# Substitutions in a nanobody against a Desulfovibrionaceae lipoprotein

Target, a lipoprotein from Desulfovibrionaceae: MSMRARAGLLVVLCLLMGACGYRWQGFDDPAVGSVIGDGSKTLKIDRVEQSSMFPWVPYYLRSLIRDEVNLRKLARWVDSGDADYTMTVRMPSFQIRSYASDAEDVTLLNAATVQLEIVIADGTTGDVVWRSGVVAYSENYENTRESVAIREVLAQAVYRVLDRMQQQDF

Starting nanobody (both chains numbered sequentially): QVQLQESGGGLVQAGGSLRLSCAASGSTSSIFGMGWYRQAPGKEREFVAAIFDDGGTLYADSVKGRFTISRDNAKNTVYLQMNSLKPEDTAVYYCAVYIRSSEKYAYWGQGTQVTVSS

Computed backbone of the complex, before any changes:
Amino acid sequence: MSMRARAGLLVVLCLLMGACGYRWQGFDDPAVGSVIGDGSKTLKIDRVEQSSMFPWVPYYLRSLIRDEVNLRKLARWVDSGDADYTMTVRMPSFQIRSYASDAEDVTLLNAATVQLEIVIADGTTGDVVWRSGVVAYSENYENTRESVAIREVLAQAVYRVLDRMQQQDF
Amino acid sequence: QVQLQESGGGLVQAGGSLRLSCAASGSTSSIFGMGWYRQAPGKEREFVAAIFDDGGTLYADSVKGRFTISRDNAKNTVYLQMNSLKPEDTAVYYCAVYIRSSEKYAYWGQGTQVTVSS
């Protein structure tokens, strides 16, 4: 056989090796399954629990959840009308505590702590189909970084409750 | 303590624009965010937009793409540019400033009426 036939075989093998190296990046991967299916179902946020202490927080939670659901391709959002599923966002606790001081009793550190739970219901019957359970997340911060720290705490809590939607046994 | 001075409300035709302003004065070093809420007759007060000390912004879905919040840190002033106004935007608009937690987490303005006629 000629040298050209061997060179052609080597080029084909190199192309196959390149293709084999791509599969974990998931650029053609279907959406990872969740408690509400494969991402084709519709989802509506029915309610986000309000906070009298931080009246901007429920709206930030709504934005974080919408963005993360879109990023993970968990569902298609519906803002009005019927949806296959509804989400209720509970916030059993959200608090700020000072917990560290220097030798002169001046507060050095604060902790922002959130507890979140999401509840998924059937959009037609209203029956609860899944609960995340309560996720708690806390972040320490100095006074000058409070707004950043609060937003980071909320983002991490949202990330973790949505991870639970994708856990096994759905 | 923090005092709030709101301005810019009024009557406008549908499709028109208004710009609301809210200047904060007093003990402003504790302010980490500012925002706007609105209340229509017979409805609960609802969130419109917020801006934080790092420049991050947040909008209600009903106003995204039409309203823009901005802040002048030197003046401790928040603005709400409202474009493409609809009759559904008719409400009293309240400025809020968010302060570091102590006894009070927010100060509220007196409100300014925005009326969008069809």
């Amino acid at each position: 056989m000629s040298m050209r036939a061997r060179a052609g075989l080597l080029v084909v093998l190199c192309l196959l090796m390149g293709a084999c190296g791509y599969r974990w990046q998931g650029f053609d991967d279907p959406a990872v399954g969740s408690v509400i299916g494969d991402g084709s179902k519709t989802l509506k946020i029915d309610r986000v629990e309000q906070s009298s202490m931080f009246p901007w927080v429920p709206y930030y939670l709504r934005s974080l959840i919408r963005d993360e659901v879109n990023l993970r391709k968990l569902a298609r959002w519906v803002d009005s009308g019927d949806a296959d599923y509804t989400m209720t966002v509970r916030m059993p606790s959200f608090q700020i505590r000072s917990y560290a001081s220097d030798a002169e009793d001046v507060t050095l550190l604060n902790a922002a702590t959130v507890q979140l739970e999401i509840v998924i219901a059937d959009g037609t019957t209203g029956d609860v189909v899944w609960r995340s359970g309560v996720v708690a997340y806390s972040e320490n911060y100095e006074n000058t970084r409070e707004s950043v720290a609060i937003r980071e705490v909320l983002a991490q809590a949202v990330y973790r409750v949505l991870d639970r939607m994708q856990q096994q046994d759905f | 303590q923090v005092q709030l001075q709101e301005s810019g409300g009024g009557l406008v035709q549908a499709g028109g624009s208004l710009r609301l302003s809210c200047a904060a004065s007093g003990s402003t070093s504790s302010i980490f965010g500012m925002g706007w809420y609105r209340q229509a007759p017979g409805k609960e007060r609802e969130f419109v937009a917020a801006i934080f000390d790092d420049g991050g912004t947040l909008y209600a879905d009903s106003v995204k793409g039409r309203f823009t919040i901005s802040r002048d840190n030197a003046k401790n002033t928040v603005y709400l540019q409202m474009n493409s106004l609809k009759p559904e935007d008719t409400a009293v608009y309240y400025c809020a400033v968010y302060i570091r937690s102590s006894e009070k987490y927010a100060y509220w303005g007196q409100g300014t009426q925005v009326t969008v006629s069809s």

All structures and binding outcomes described here were computed, and none was measured.

1. The first candidate carried F32->L in the binder's CDR1, where phenylalanine had rested against target W56 and S147. Predicted affinity was much higher, and this became the running best. L32 contacted target E146 instead. The smaller, flexible side chain may have fitted better beside this helix, although the contacts alone did not explain so large a gain.

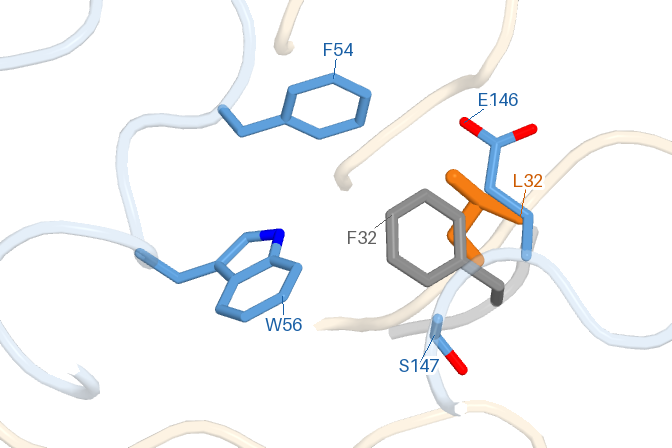
F32->L with target F54, W56, E146 and S147, showing the old side chain in gray, the new one in orange and the target's residues in blue. Only one of the repeated predictions is pictured each time, with dashes for its possible hydrogen bonds; the discussion ignores those that don't recur across predictions.

2. L58->H replaced a CDR2 leucine that lay against target Y59 and Y60. The candidate greatly underperformed the running best in silico and was dropped. H58 kept Y60 and hydrogen-bonded to target S63, while binder Y37 picked up Y59. The new bond probably did not repay the cost of placing a polar ring against an aromatic surface.

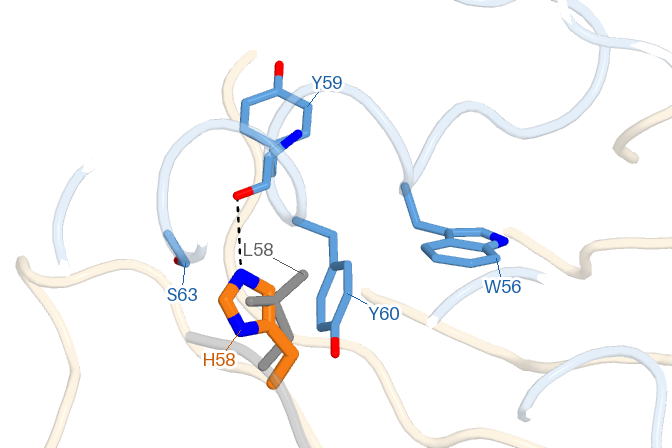
L58->H with target W56, Y59, Y60 and S63.

3. K104->Y changed a CDR3 lysine that had no persistent contact with the target. It was predicted to destabilize the complex, so lysine stayed. Y104 reached target M53, an added contact that left the decline unexplained.

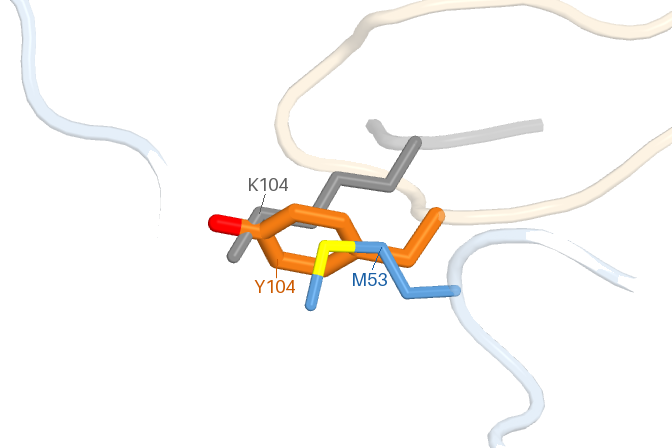
K104->Y with target M53.

4. In CDR2, D54->N altered an aspartate that touched target V148 and formed a salt bridge with R151. Predicted affinity was much lower, and the substitution was discarded. No reliable binding pose emerged. Asparagine is similar in size but neutral, which pointed to the lost charge as the cause.

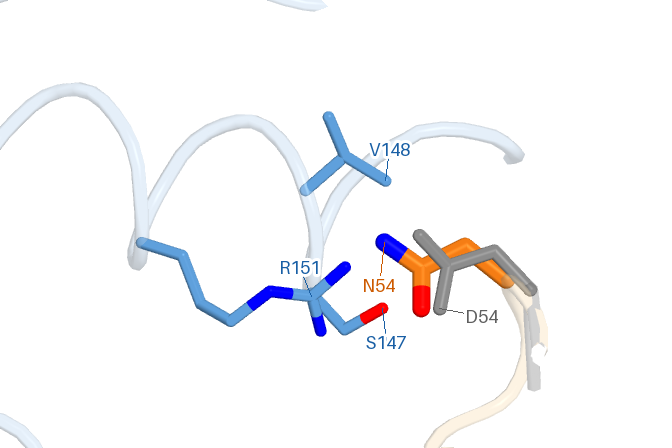
D54->N laid onto the earlier design's pose, with target S147, V148 and R151.

5. F52->Y added a hydroxyl to a CDR2 ring that contacted target W56, S147 and R151. This was predicted to destabilize the complex strongly and was not kept. Y52 still met W56 and R151 but lost S147, suggesting that the site accommodated the longer, more polar ring poorly.

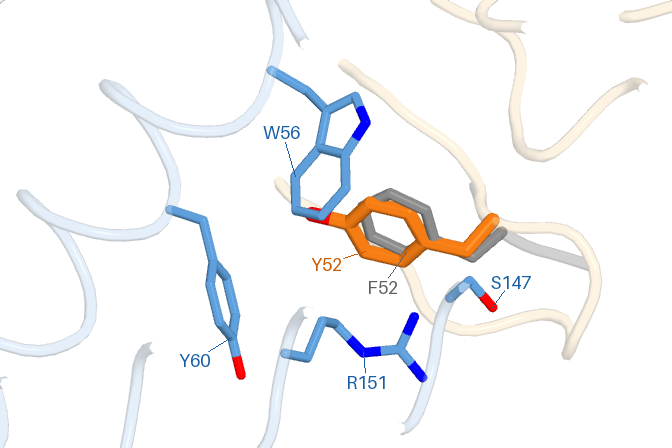
F52->Y with target W56, Y60, S147 and R151.

6. F52->K put a flexible, positively charged chain in place of the same ring beside target W56, S147 and R151. The candidate underperformed by a wide margin in silico and was set aside. Its placement on the target was uncertain. Lysine probably sacrificed aromatic packing while bringing a like charge near R151.

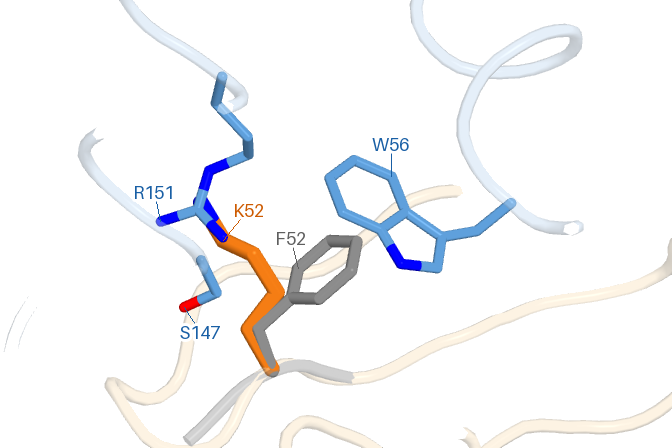
F52->K laid onto the earlier design's pose, with target W56, S147 and R151.

7. L58->I exchanged the binder leucine on target Y59 and Y60 for its isomer. Predicted affinity was essentially unchanged, and the running best kept leucine. I58 touched only Y60, and binder Y37 gained Y59, as in the histidine candidate. Since both made this shift, histidine's penalty more likely came from its polarity or shape.

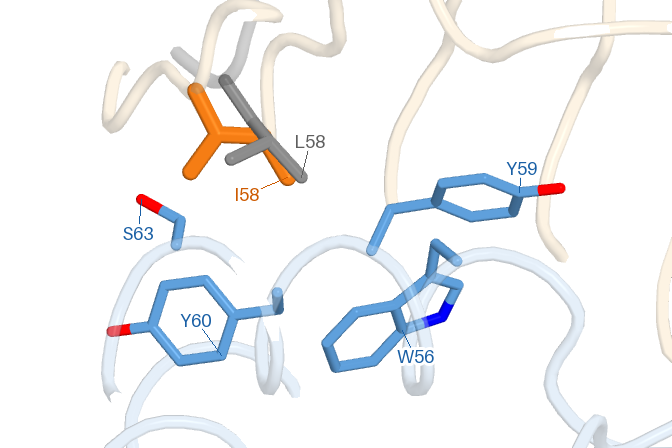
L58->I with target W56, Y59, Y60 and S63.

8. With F52->L, an aliphatic side chain replaced the binder's ring at target W56, S147 and R151. Predicted affinity fell far below that of the running best, which was retained. The complex could not be modelled with confidence. Hydrophobicity alone was apparently no substitute for a flat aromatic face.

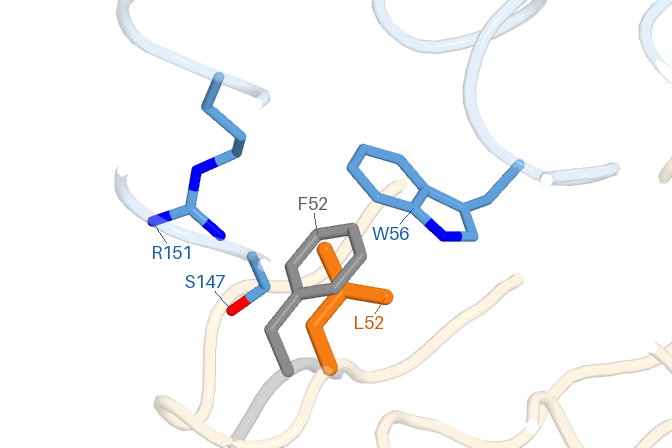
F52->L with target W56, S147 and R151.

9. The next candidate carried F52->P, again replacing the phenylalanine that met target W56, S147 and R151. Marked destabilization of the complex was predicted, and proline was rejected. No dependable pose was found. Besides removing the aromatic contact, proline restricts the backbone and may have distorted CDR2.

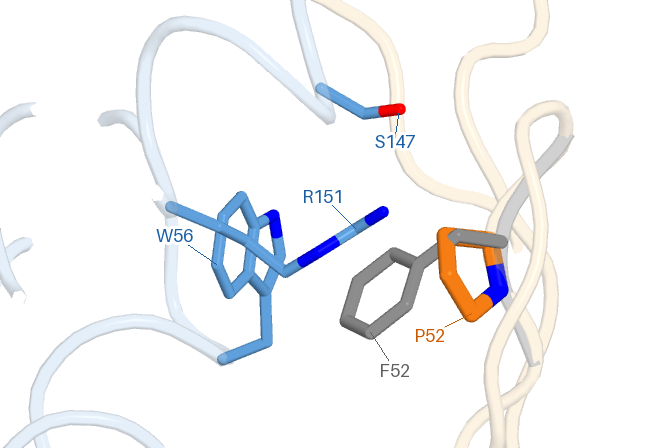
F52->P laid onto the earlier design's pose, with target W56, S147 and R151.

10. R100->W replaced a CDR3 arginine that hydrogen-bonded to target N110 and lay along E146, forming a salt bridge with it. In silico, the candidate underperformed severely, so arginine remained. The binding arrangement was unresolved. The broad, rigid indole may have been unable to fit where a flexible chain had.

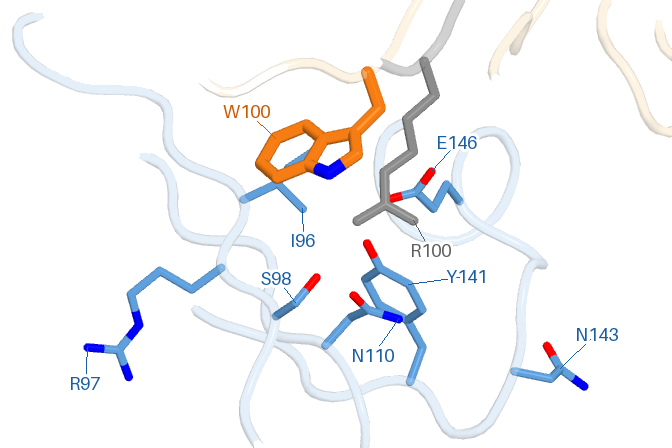
R100->W with target I96, R97, S98, N110, Y141, N143 and E146.

11. D54->S shortened the binder side chain that touched target V148 and paired with R151. Predicted affinity was far lower, and the substitution was not adopted. As with asparagine, no trustworthy pose resulted, consistent with a need for negative charge opposite R151.

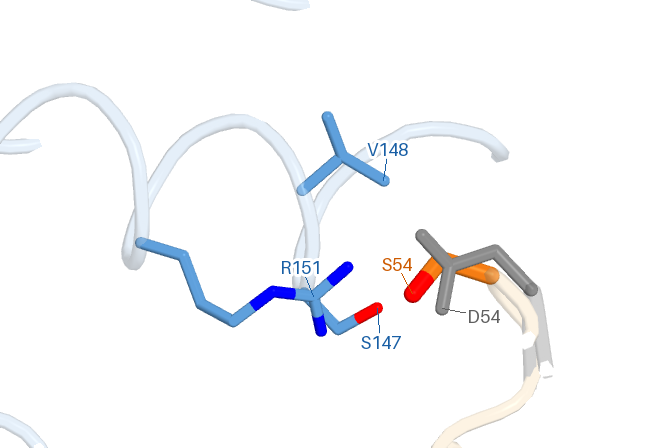
D54->S laid onto the earlier design's pose, with target S147, V148 and R151.

12. G56->Y added a side chain at a CDR2 glycine that had made no lasting target contact. The candidate outperformed the running best in silico and replaced it, carrying both F32->L and G56->Y forward. Binder Y56 settled against target Y60 and R151, and binder Y37 gained target Y59. The ring probably covered unused surface, since tyrosine can pack well with both aromatic and arginine side chains.

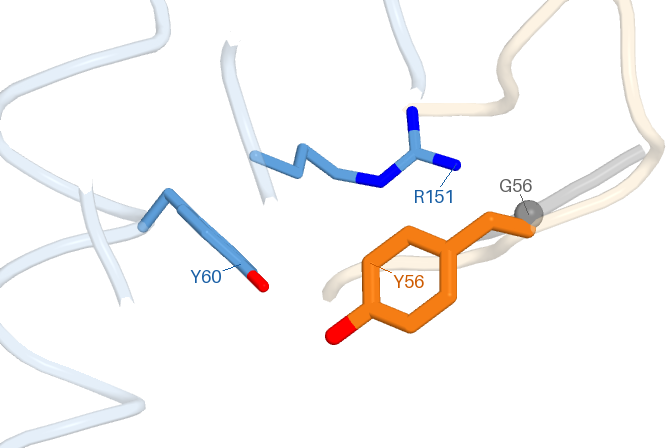
G56->Y with target Y60 and R151.

13. R100->L replaced the CDR3 arginine, which now hydrogen-bonded to target S98, N110 and N143 while keeping its packing and salt bridge with E146. The candidate performed about equally in silico, and the running best stood. L100 lay against target I96, E146 and I150, while binder Y37 lost target Y59. Nonpolar packing apparently offset the missing polar bonds, so tryptophan's penalty more likely reflected bulk than lost charge.

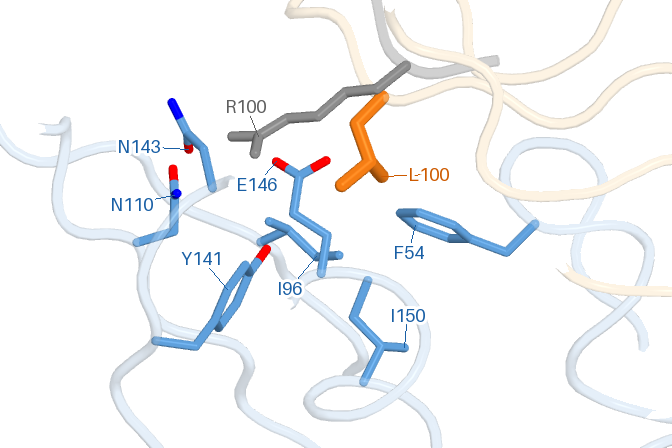
R100->L with target F54, I96, N110, Y141, N143, E146 and I150.

14. D54->T introduced a branched, hydroxyl-bearing side chain where the binder's aspartate met target V148 and R151. It was predicted to destabilize the complex greatly and was discarded. The pose was again unreliable. Three neutral polar replacements had now fared alike, strengthening the inference that the salt bridge mattered.

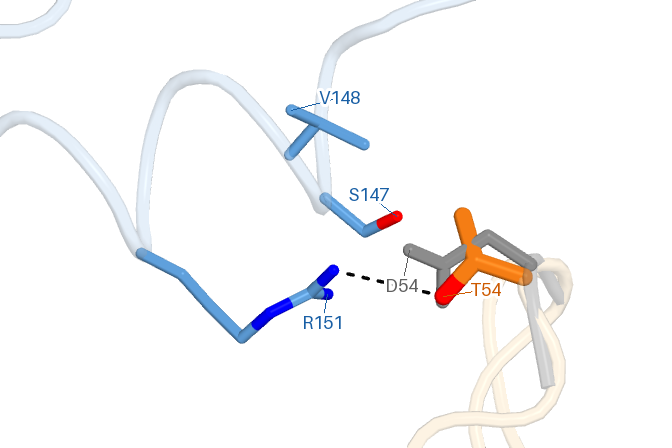
D54->T with target S147, V148 and R151.

15. F52->S removed the CDR2 ring, which in the current running best contacted only target W56. Predicted affinity was lower, and phenylalanine was kept. S52 hydrogen-bonded to target R151, and binder L32 gained a backbone hydrogen bond with target S147. However, binder Y37 lost target Y59, and binder R100 lost its bond to target N143. The new bonds, or the presence of binder Y56, may have made this decline milder than the others at position 52.

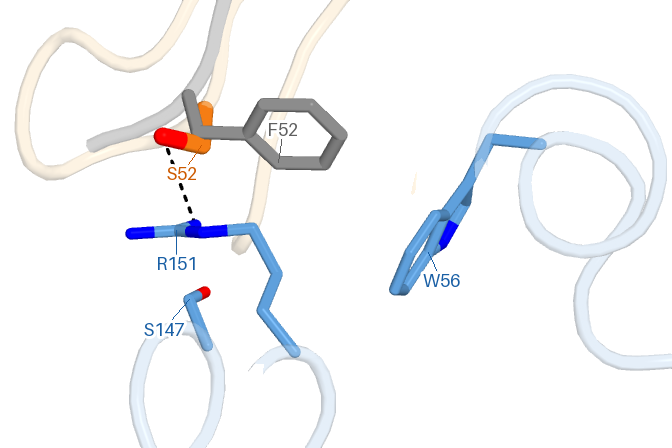
F52->S with target W56, S147 and R151.

16. Y105->I replaced a CDR3 tyrosine that lay against target M53 and F54. The candidate underperformed in silico and was not carried forward. I105 made no sustained target contact. Binder K104 took up target M53, but binder R100 lost its hydrogen bonds to target S98, N110 and N143. The tyrosine may therefore have both covered the target loop and helped position CDR3.

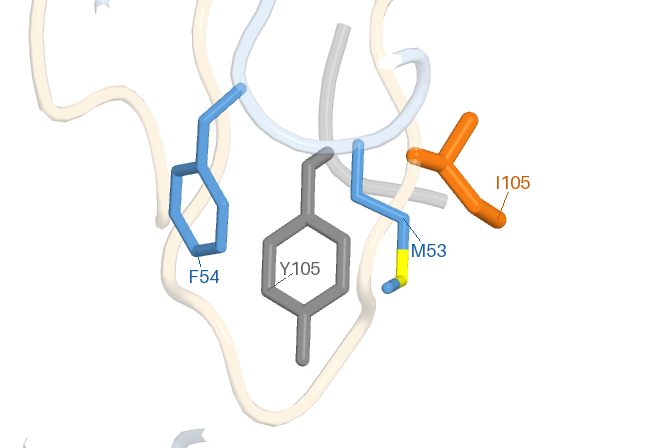
Y105->I with target M53 and F54.

The best design overall was candidate 12, which combined F32->L and G56->Y. Its predicted affinity was much higher than that of the starting nanobody, and its interface was modelled with confidence.

Final sequence: QVQLQESGGGLVQAGGSLRLSCAASGSTSSILGMGWYRQAPGKEREFVAAIFDDGYTLYADSVKGRFTISRDNAKNTVYLQMNSLKPEDTAVYYCAVYIRSSEKYAYWGQGTQVTVSS

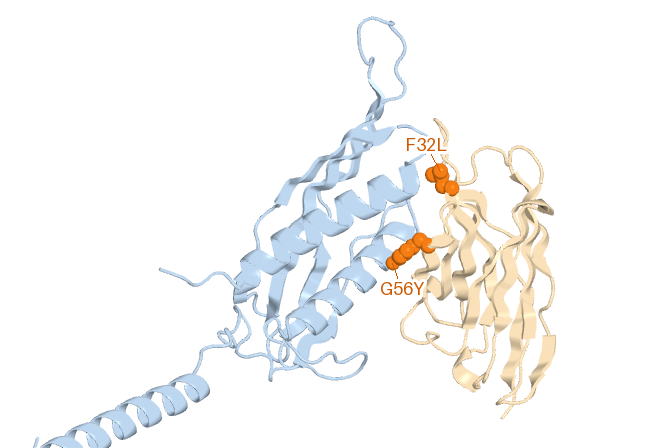
The whole final complex, with the target in pale blue, the binder in pale orange and the side chains that differ from the start as orange spheres.

The predictions favored a binder that combined aromatic packing with a negative charge at target R151. In CDR2, this meant D54 for the salt bridge, F52 against target W56, tyrosine at 56 across target Y60 and R151, and leucine or isoleucine at 58 against target Y60. Leucine was preferred to phenylalanine at binder position 32, beside target E146. In CDR3, position 100 accepted either arginine's polar bonds or leucine's nonpolar packing, and Y105 was favored over isoleucine on target M53 and F54.

Other binder contacts were modelled but never varied. Y37, Y98, A106 and W108 surrounded target P55, F47 met target Y59, D53 hydrogen-bonded to target S147, and D61 paired with target R66 despite lying near the like-charged D79.

The predictions disfavored neutral residues at binder position 54, every tested replacement of F52, histidine at 58, tryptophan at 100 and tyrosine at 104. A new contact or hydrogen bond did not by itself ensure higher predicted affinity.